Side-chain changes in a minibinder against a helix-turn-helix protein

The target is a helix-turn-helix domain-containing protein from Enterobacteriaceae.

Target sequence: MRDLDPVLITRADIQNMLGGISRTTFYRMRQRWKREGTPFPEPVNDIMPPKGGTLYRHKEVMAFFKAKGYL

Starting binder sequence: SLRVYELIIKGLKELREKVKGDPIVAEYIQDLIGDAESMADKGVPVEIALASLEKEVSEFGKFDDEVAKLAEEFLADLVKEAKEEAKAENQ

Here is the predicted structure of the unmutated complex.
């Protein structure tokens, strides 16, 4: 088991995955996705978030990006 | 000062409760709480924290939805209140 991806990733990690976009750009993209009927995955709410912001399920985020055609 | 930081953080937490029906805005507010707590913990001068928060007011003004406008108004009032408190502490 050598390709261990993190189970949870932060908002900051997602910004980096999207090419280093700003926090403002990320939230605007999420607003756009919501208006399109394809909202970004829900955050994890039962763990105190680390520095870098709210945590998301890595698998869900990757599936979302795949559905959008970014992968 | 610590007292001004406590006012800022309390206000941000109140705002998060007011906007919790919009998870995207609530998450943005949670980011602001984290920033303020980090700056307070590191002893960053409160004037820098206030300038940062003022920039966030401007960023919310770029959003088009009603919840973002509520957050913008709340934050502007919070910044004004925190500035008055900081001024009072320096006298």
């Amino acid at each position: 088991m050598r390709d261990l991806d993190p189970v949870l990733i932060t908002r900051a990690d997602i910004q980096n995955m999207l090419g280093g976009i700003s926090r403002t750009t990320f939230y605007r993209m999420r607003q756009r996705w919501k208006r399109e009927g394809t909202p970004f995955p829900e955050p994890v709410n039962d763990i105190m978030p680390p520095k870098g912001g709210t945590l998301y399920r890595h698998k869900e985020v990757m599936a979302f990006f795949k559905a959008k055609g970014y992968l | 000062s610590l007292r001004v930081y406590e006012l800022i953080i309390k206000g941000l937490k109140e705002l998060r409760e007011k906007v919790k029906g919009d998870p995207i805005v609530a998450e943005y507010i949670q980011d602001l709480i984290g920033d303020a707590e980090s700056m307070a913990d590191k002893g960053v001068p409160v004037e820098i924290a206030l300038a940062s928060l003022e920039k966030e007011v401007s960023e919310f003004g770029k959003f088009d939805d009603e919840v973002a406008k509520l957050a913008e108004e709340f934050l502007a009032d919070l910044v004004k209140e925190a500035k008055e408190e900081a001024k009072a502490e320096n006298q």

All structures and binding outcomes described here are computed predictions, and none is a measurement.

1. The first design is E6K+I24E. Binder E6 has no lasting contact with the target, while I24, in the binder's second helix, rests against target Y27, R30, Q31 and K34. The pair is predicted to be deleterious, so the starting design remains the parent. No reliable binding mode emerges, possibly because a charge is costly where isoleucine provided nonpolar packing.

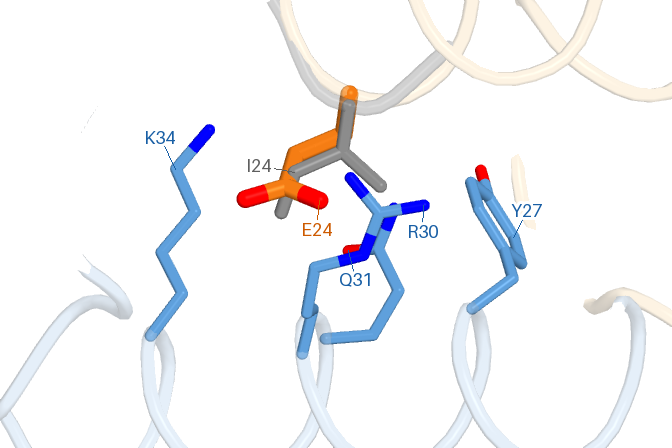
I24E beside target Y27, R30, Q31 and K34, with the old side chain gray, the new one orange and target residues blue. Throughout, dashed lines are the polar contacts of just the one model drawn; the discussion ignores those that don't recur across predictions.

2. Y28F+F63N alters two aromatic residues: binder Y28 lies against target R23 and Y27, and the loop residue F63 against target T24 and R28. The result is predicted to be neutral, and the parent stays. F28 keeps target Y27 and N63 keeps target R28. Binder E56 gains a hydrogen bond to target T24 and binder D65 meets target Q31, which may offset the lost packing.

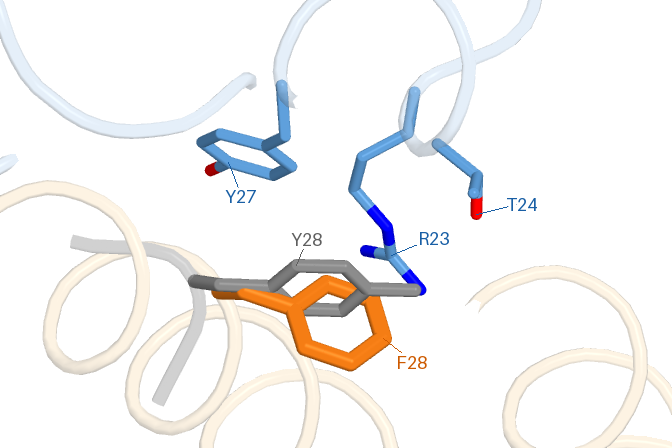
Y28F with target R23, T24 and Y27.

3. D22P+E59M replaces a loop aspartate that grazes target Q31 and a third-helix glutamate that hydrogen-bonds to target T24. The design ranks lower and is dropped. Its placement on the target is uncertain. Methionine cannot match the hydrogen bond and proline may strain the loop, so either could be responsible.

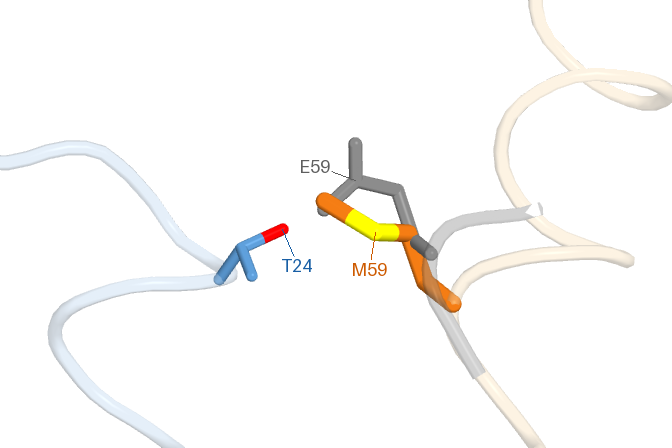
E59M with target T24.

4. In P23R+I24L, binder P23 has no stable partner, whereas I24 contacts target Y27, R30, Q31 and K34. The parent ranks higher and is kept. The variant yields no dependable complex. Leucine is still nonpolar but branches differently, and losing proline may disturb the start of the second helix.

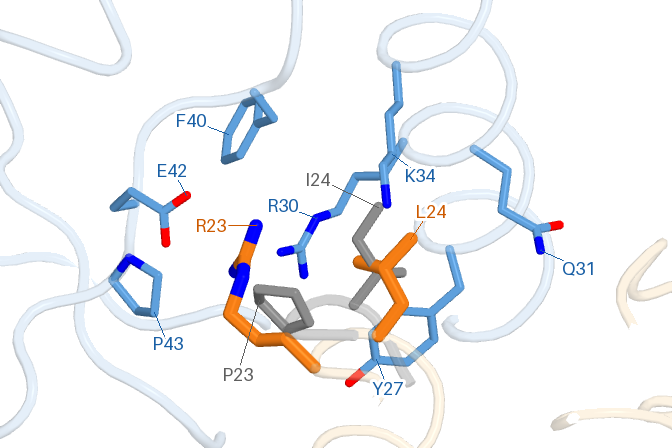
P23R+I24L with target Y27, R30, Q31, K34, F40, E42 and P43.

5. I24L+Y28F+F63D changes three binder residues that together cover the target's helical surface from R23 to K34. The combination is predicted to be deleterious and is discarded. No convincing bound arrangement is found. Since Y28F is tolerated in design 2, suspicion falls more on leucine at 24 or the charge at 63.

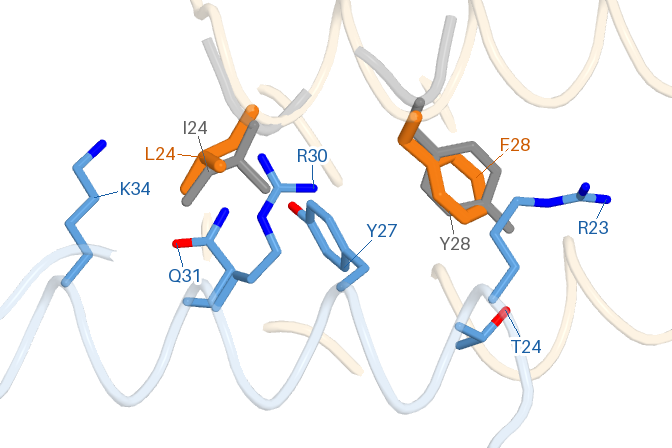
I24L+Y28F with target R23, T24, Y27, R30, Q31 and K34.

6. I24E+E27L changes the isoleucine lying against target Y27, R30, Q31 and K34 together with binder E27, which forms a salt bridge with target R30, touches target T54 and hydrogen-bonds to target Y56. This design ranks lower, leaving the parent in place. Its contacts cannot be assigned with confidence, but putting charge at a packing site and hydrocarbon at a salt bridge plausibly mismatches both.

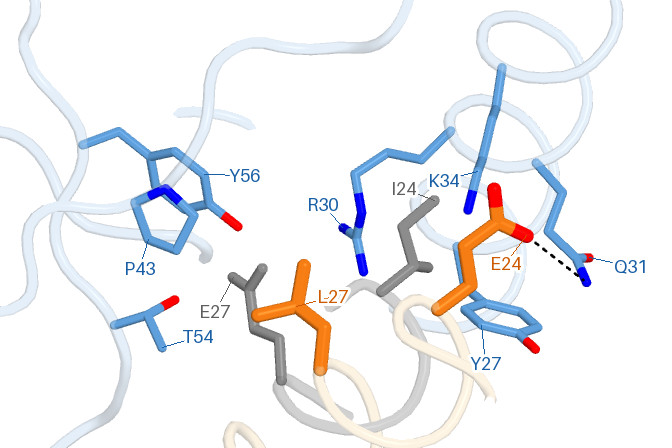
I24E+E27L with target Y27, R30, Q31, K34, T54 and Y56.

7. Next comes D22W+Y28L+D31G. Binder D22 brushes target Q31, Y28 leans on target R23 and Y27, and D31 forms a salt bridge with target R11. The changes are predicted to be deleterious and are not kept. The bound geometry is unresolved. Glycine removes a charge and tends to loosen helices, though the bulky tryptophan or the lost tyrosine ring could also matter.

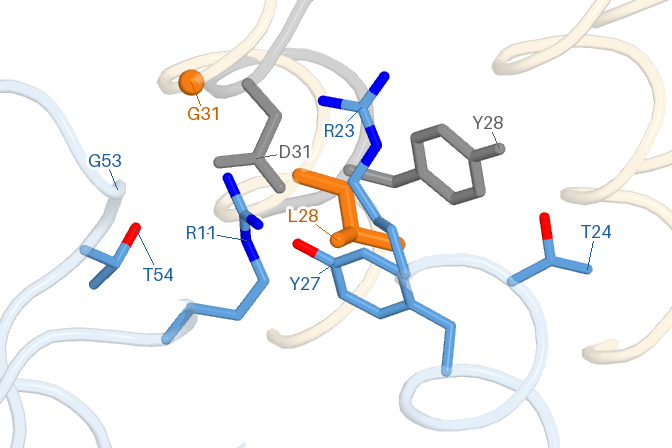
Y28L+D31G laid onto the parent's pose, with target R11, R23, T24, Y27, G53 and T54.

8. E27N+D31S puts uncharged polar groups in place of the acids paired with target R30 and R11. It ranks lower, and the parent carries on. No trustworthy complex is predicted, which suggests that hydrogen bonding alone cannot stand in for at least one of these salt bridges.

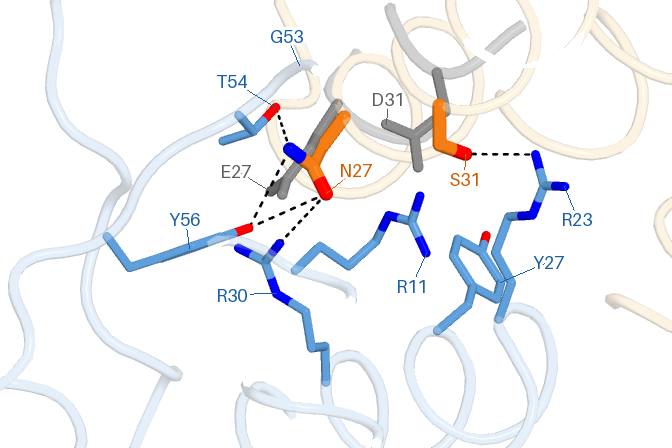
E27N+D31S with target R11, R23, Y27, R30, T54 and Y56.

9. V25L+Y28L+D35S affects a valine at the fringe of target Q31, the tyrosine against target R23 and Y27, and an aspartate salt-bridged to target R23. The set is predicted to be deleterious and is left behind. The binder finds no well-defined position, perhaps because target R23 loses an aromatic neighbor and a countercharge together.

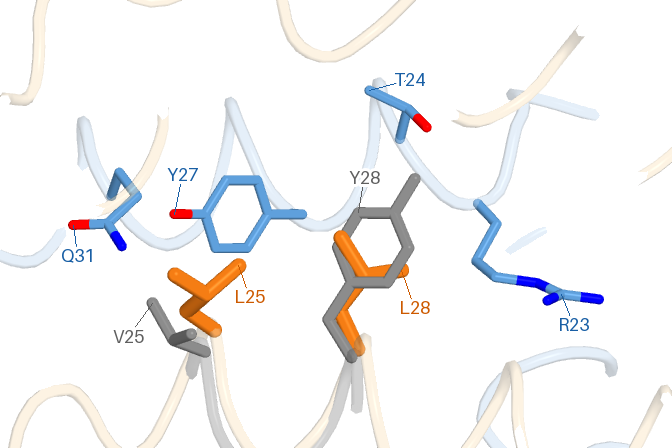
V25L+Y28L with target R23, T24, Y27 and Q31.

10. I9L+E27D changes a first-helix residue with no regular target contact and shortens the acid that reaches target R30, T54 and Y56. The design ranks far higher and becomes the parent. L9 stays off the interface. D27 keeps the salt bridge to target R30, now nestles against target Y27 and P43, and makes a backbone hydrogen bond to that tyrosine. Binder K62 and F63 also pick up target T24 and Q31, respectively. The shorter acid may let the binder seat more snugly, although L9 could contribute indirectly.

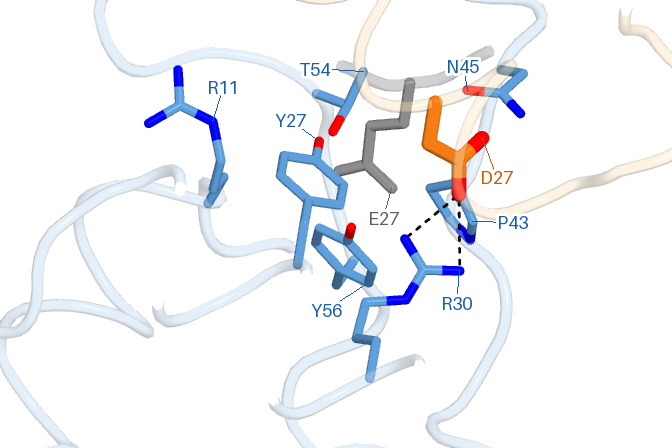
E27D with target R11, Y27, R30, P43, N45, T54 and Y56.

11. D27E+V44E lengthens the acid that contacts target Y27, R30 and P43, and adds charge at a binder loop position with no target partner. It is predicted to be deleterious, so the parent retains D27 and V44. E27 still pairs with target R30 but trades target P43 for T54 and Y56, while binder F63 loses target Q31 and E44 stays unengaged. New contacts from binder E59 and K62 apparently do not compensate. With L9 still present, this points to the length of the acid at 27.

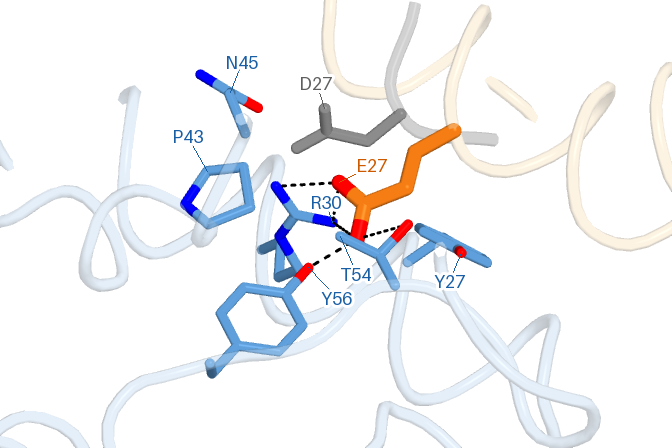
D27E with target Y27, R30, P43, N45, T54 and Y56.

12. M39A+A68F shrinks a side chain in the binder's second helix and enlarges one in its fourth, neither in steady touch with the target. The pair is predicted to be beneficial and is carried forward. F68 reaches target Q31, while A39 makes no contact. Binder K62 gives up target T24 and gains a backbone hydrogen bond to target R28. The ring may extend the interface, but its effect cannot be separated from that of M39A.

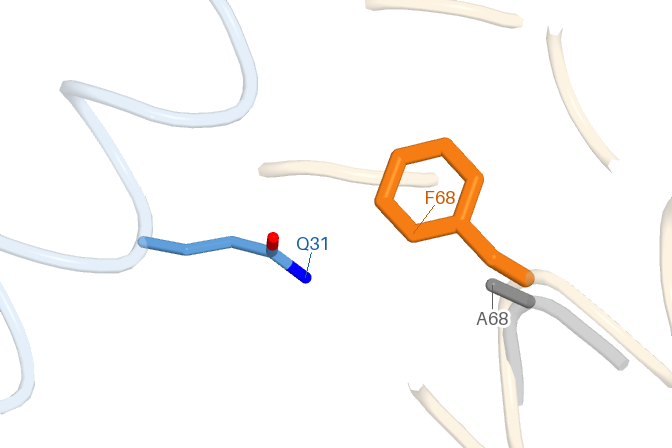
A68F with target Q31.

13. K42S+V44E+E73K redistributes charge among three binder positions that lack persistent target contacts. It ranks about level with the parent, which is retained. The new residues do not engage the target either, probably explaining the neutral result. Tolerance of V44E here strengthens the case against D27E in design 11.

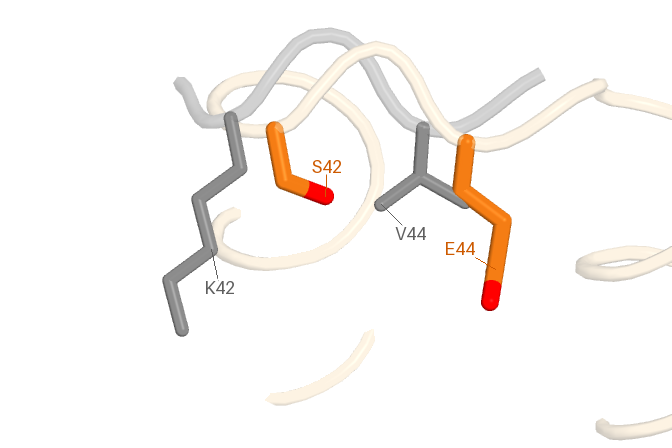
K42S+V44E, with no target residue near enough to draw.

14. I24L+D31I changes the isoleucine against target Y27, R30, Q31 and K34, and an aspartate that now hydrogen-bonds to target Y27 and T54 besides pairing with target R11. The design ranks far lower and is rejected. No credible binding mode remains. Isoleucine at 31 cannot sustain that polar network, a likely cost, but I24L also appears in lower-ranking designs 4 and 5.

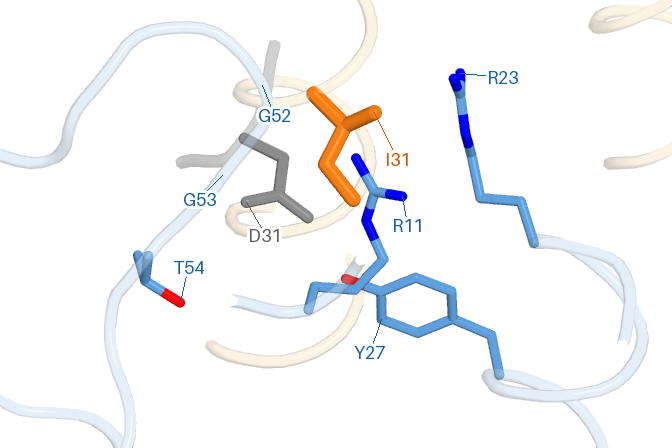
D31I with target R11, R23, Y27, G52, G53 and T54.

15. I24A+F63N trims the same isoleucine and replaces the binder ring now spanning target T24, Y27, R28 and Q31. This is predicted to be strongly deleterious, and the parent stands. The complex is poorly defined, plausibly because two neighboring patches lose packing at once. F63N is tolerated in design 2, but there I24 is intact and the parent differs.

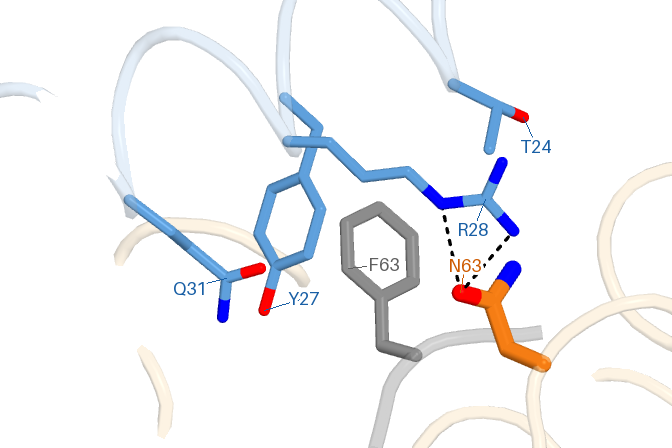
F63N with target T24, Y27, R28 and Q31.

16. S38Q+S52A+E72R changes residues in the binder's second, third and fourth helices, none with a consistent target contact. The design ranks far higher and takes over as parent. Q38 hydrogen-bonds to the backbone of target P49, P50 and K51 and lies against that lysine, while A52 and R72 stay out of contact. Binder I33 gains target M48, and K62 regains target T24. Glutamine probably reaches a loop that serine could not, though the other changes may help by stabilizing the fold.

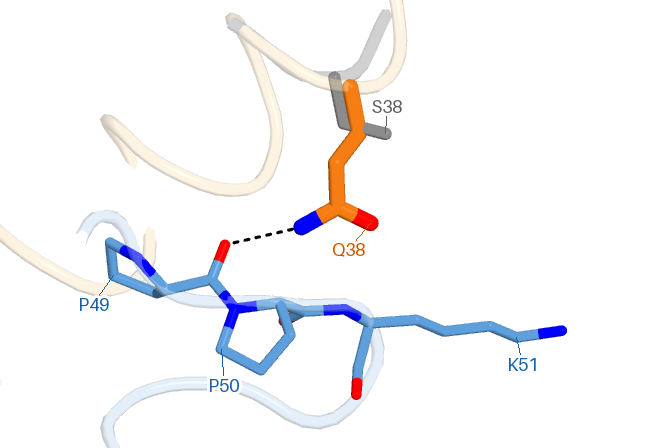
S38Q with target P49, P50 and K51.

Design 16 is the best overall. It carries I9L+E27D+S38Q+M39A+S52A+A68F+E72R, ranks far higher than the start and has a confidently predicted interface.

Final binder sequence: SLRVYELILKGLKELREKVKGDPIVADYIQDLIGDAEQAADKGVPVEIALAALEKEVSEFGKFDDEVFKLAREFLADLVKEAKEEAKAENQ

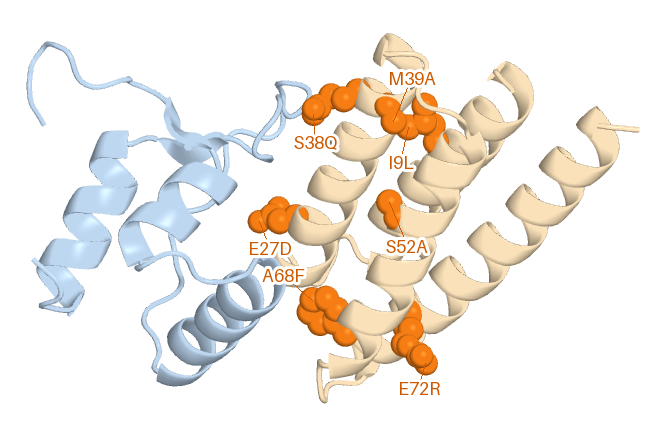
The final complex, with the target pale blue, the binder pale orange and side chains that differ from the start as orange spheres.

The predictions favor a binder that meets the target's arginines with acids: D27 for target R30, D31 for target R11, and D35 and E56 for target R23. At binder position 27, aspartate appears to fit better than glutamate. Along the target's helix from R23 to K34, they favor isoleucine at binder position 24, supported by aromatic rings at 28 and 63, although Y28F+F63N is tolerated in the starting design. Binder E59 and D65 add hydrogen bonds to target T24 and Q31.

The target's M48 to K51 loop seems to suit a long hydrogen-bonding side chain such as binder Q38, with packing from binder Q30, I33 and E37. The role of binder F68 is less certain, since it is not among the final interface contacts. The predictions disfavor combinations that replace binder I24, put leucine at 28, or remove the acids at 27, 31, 35 or 59, though none of these changes is tested alone.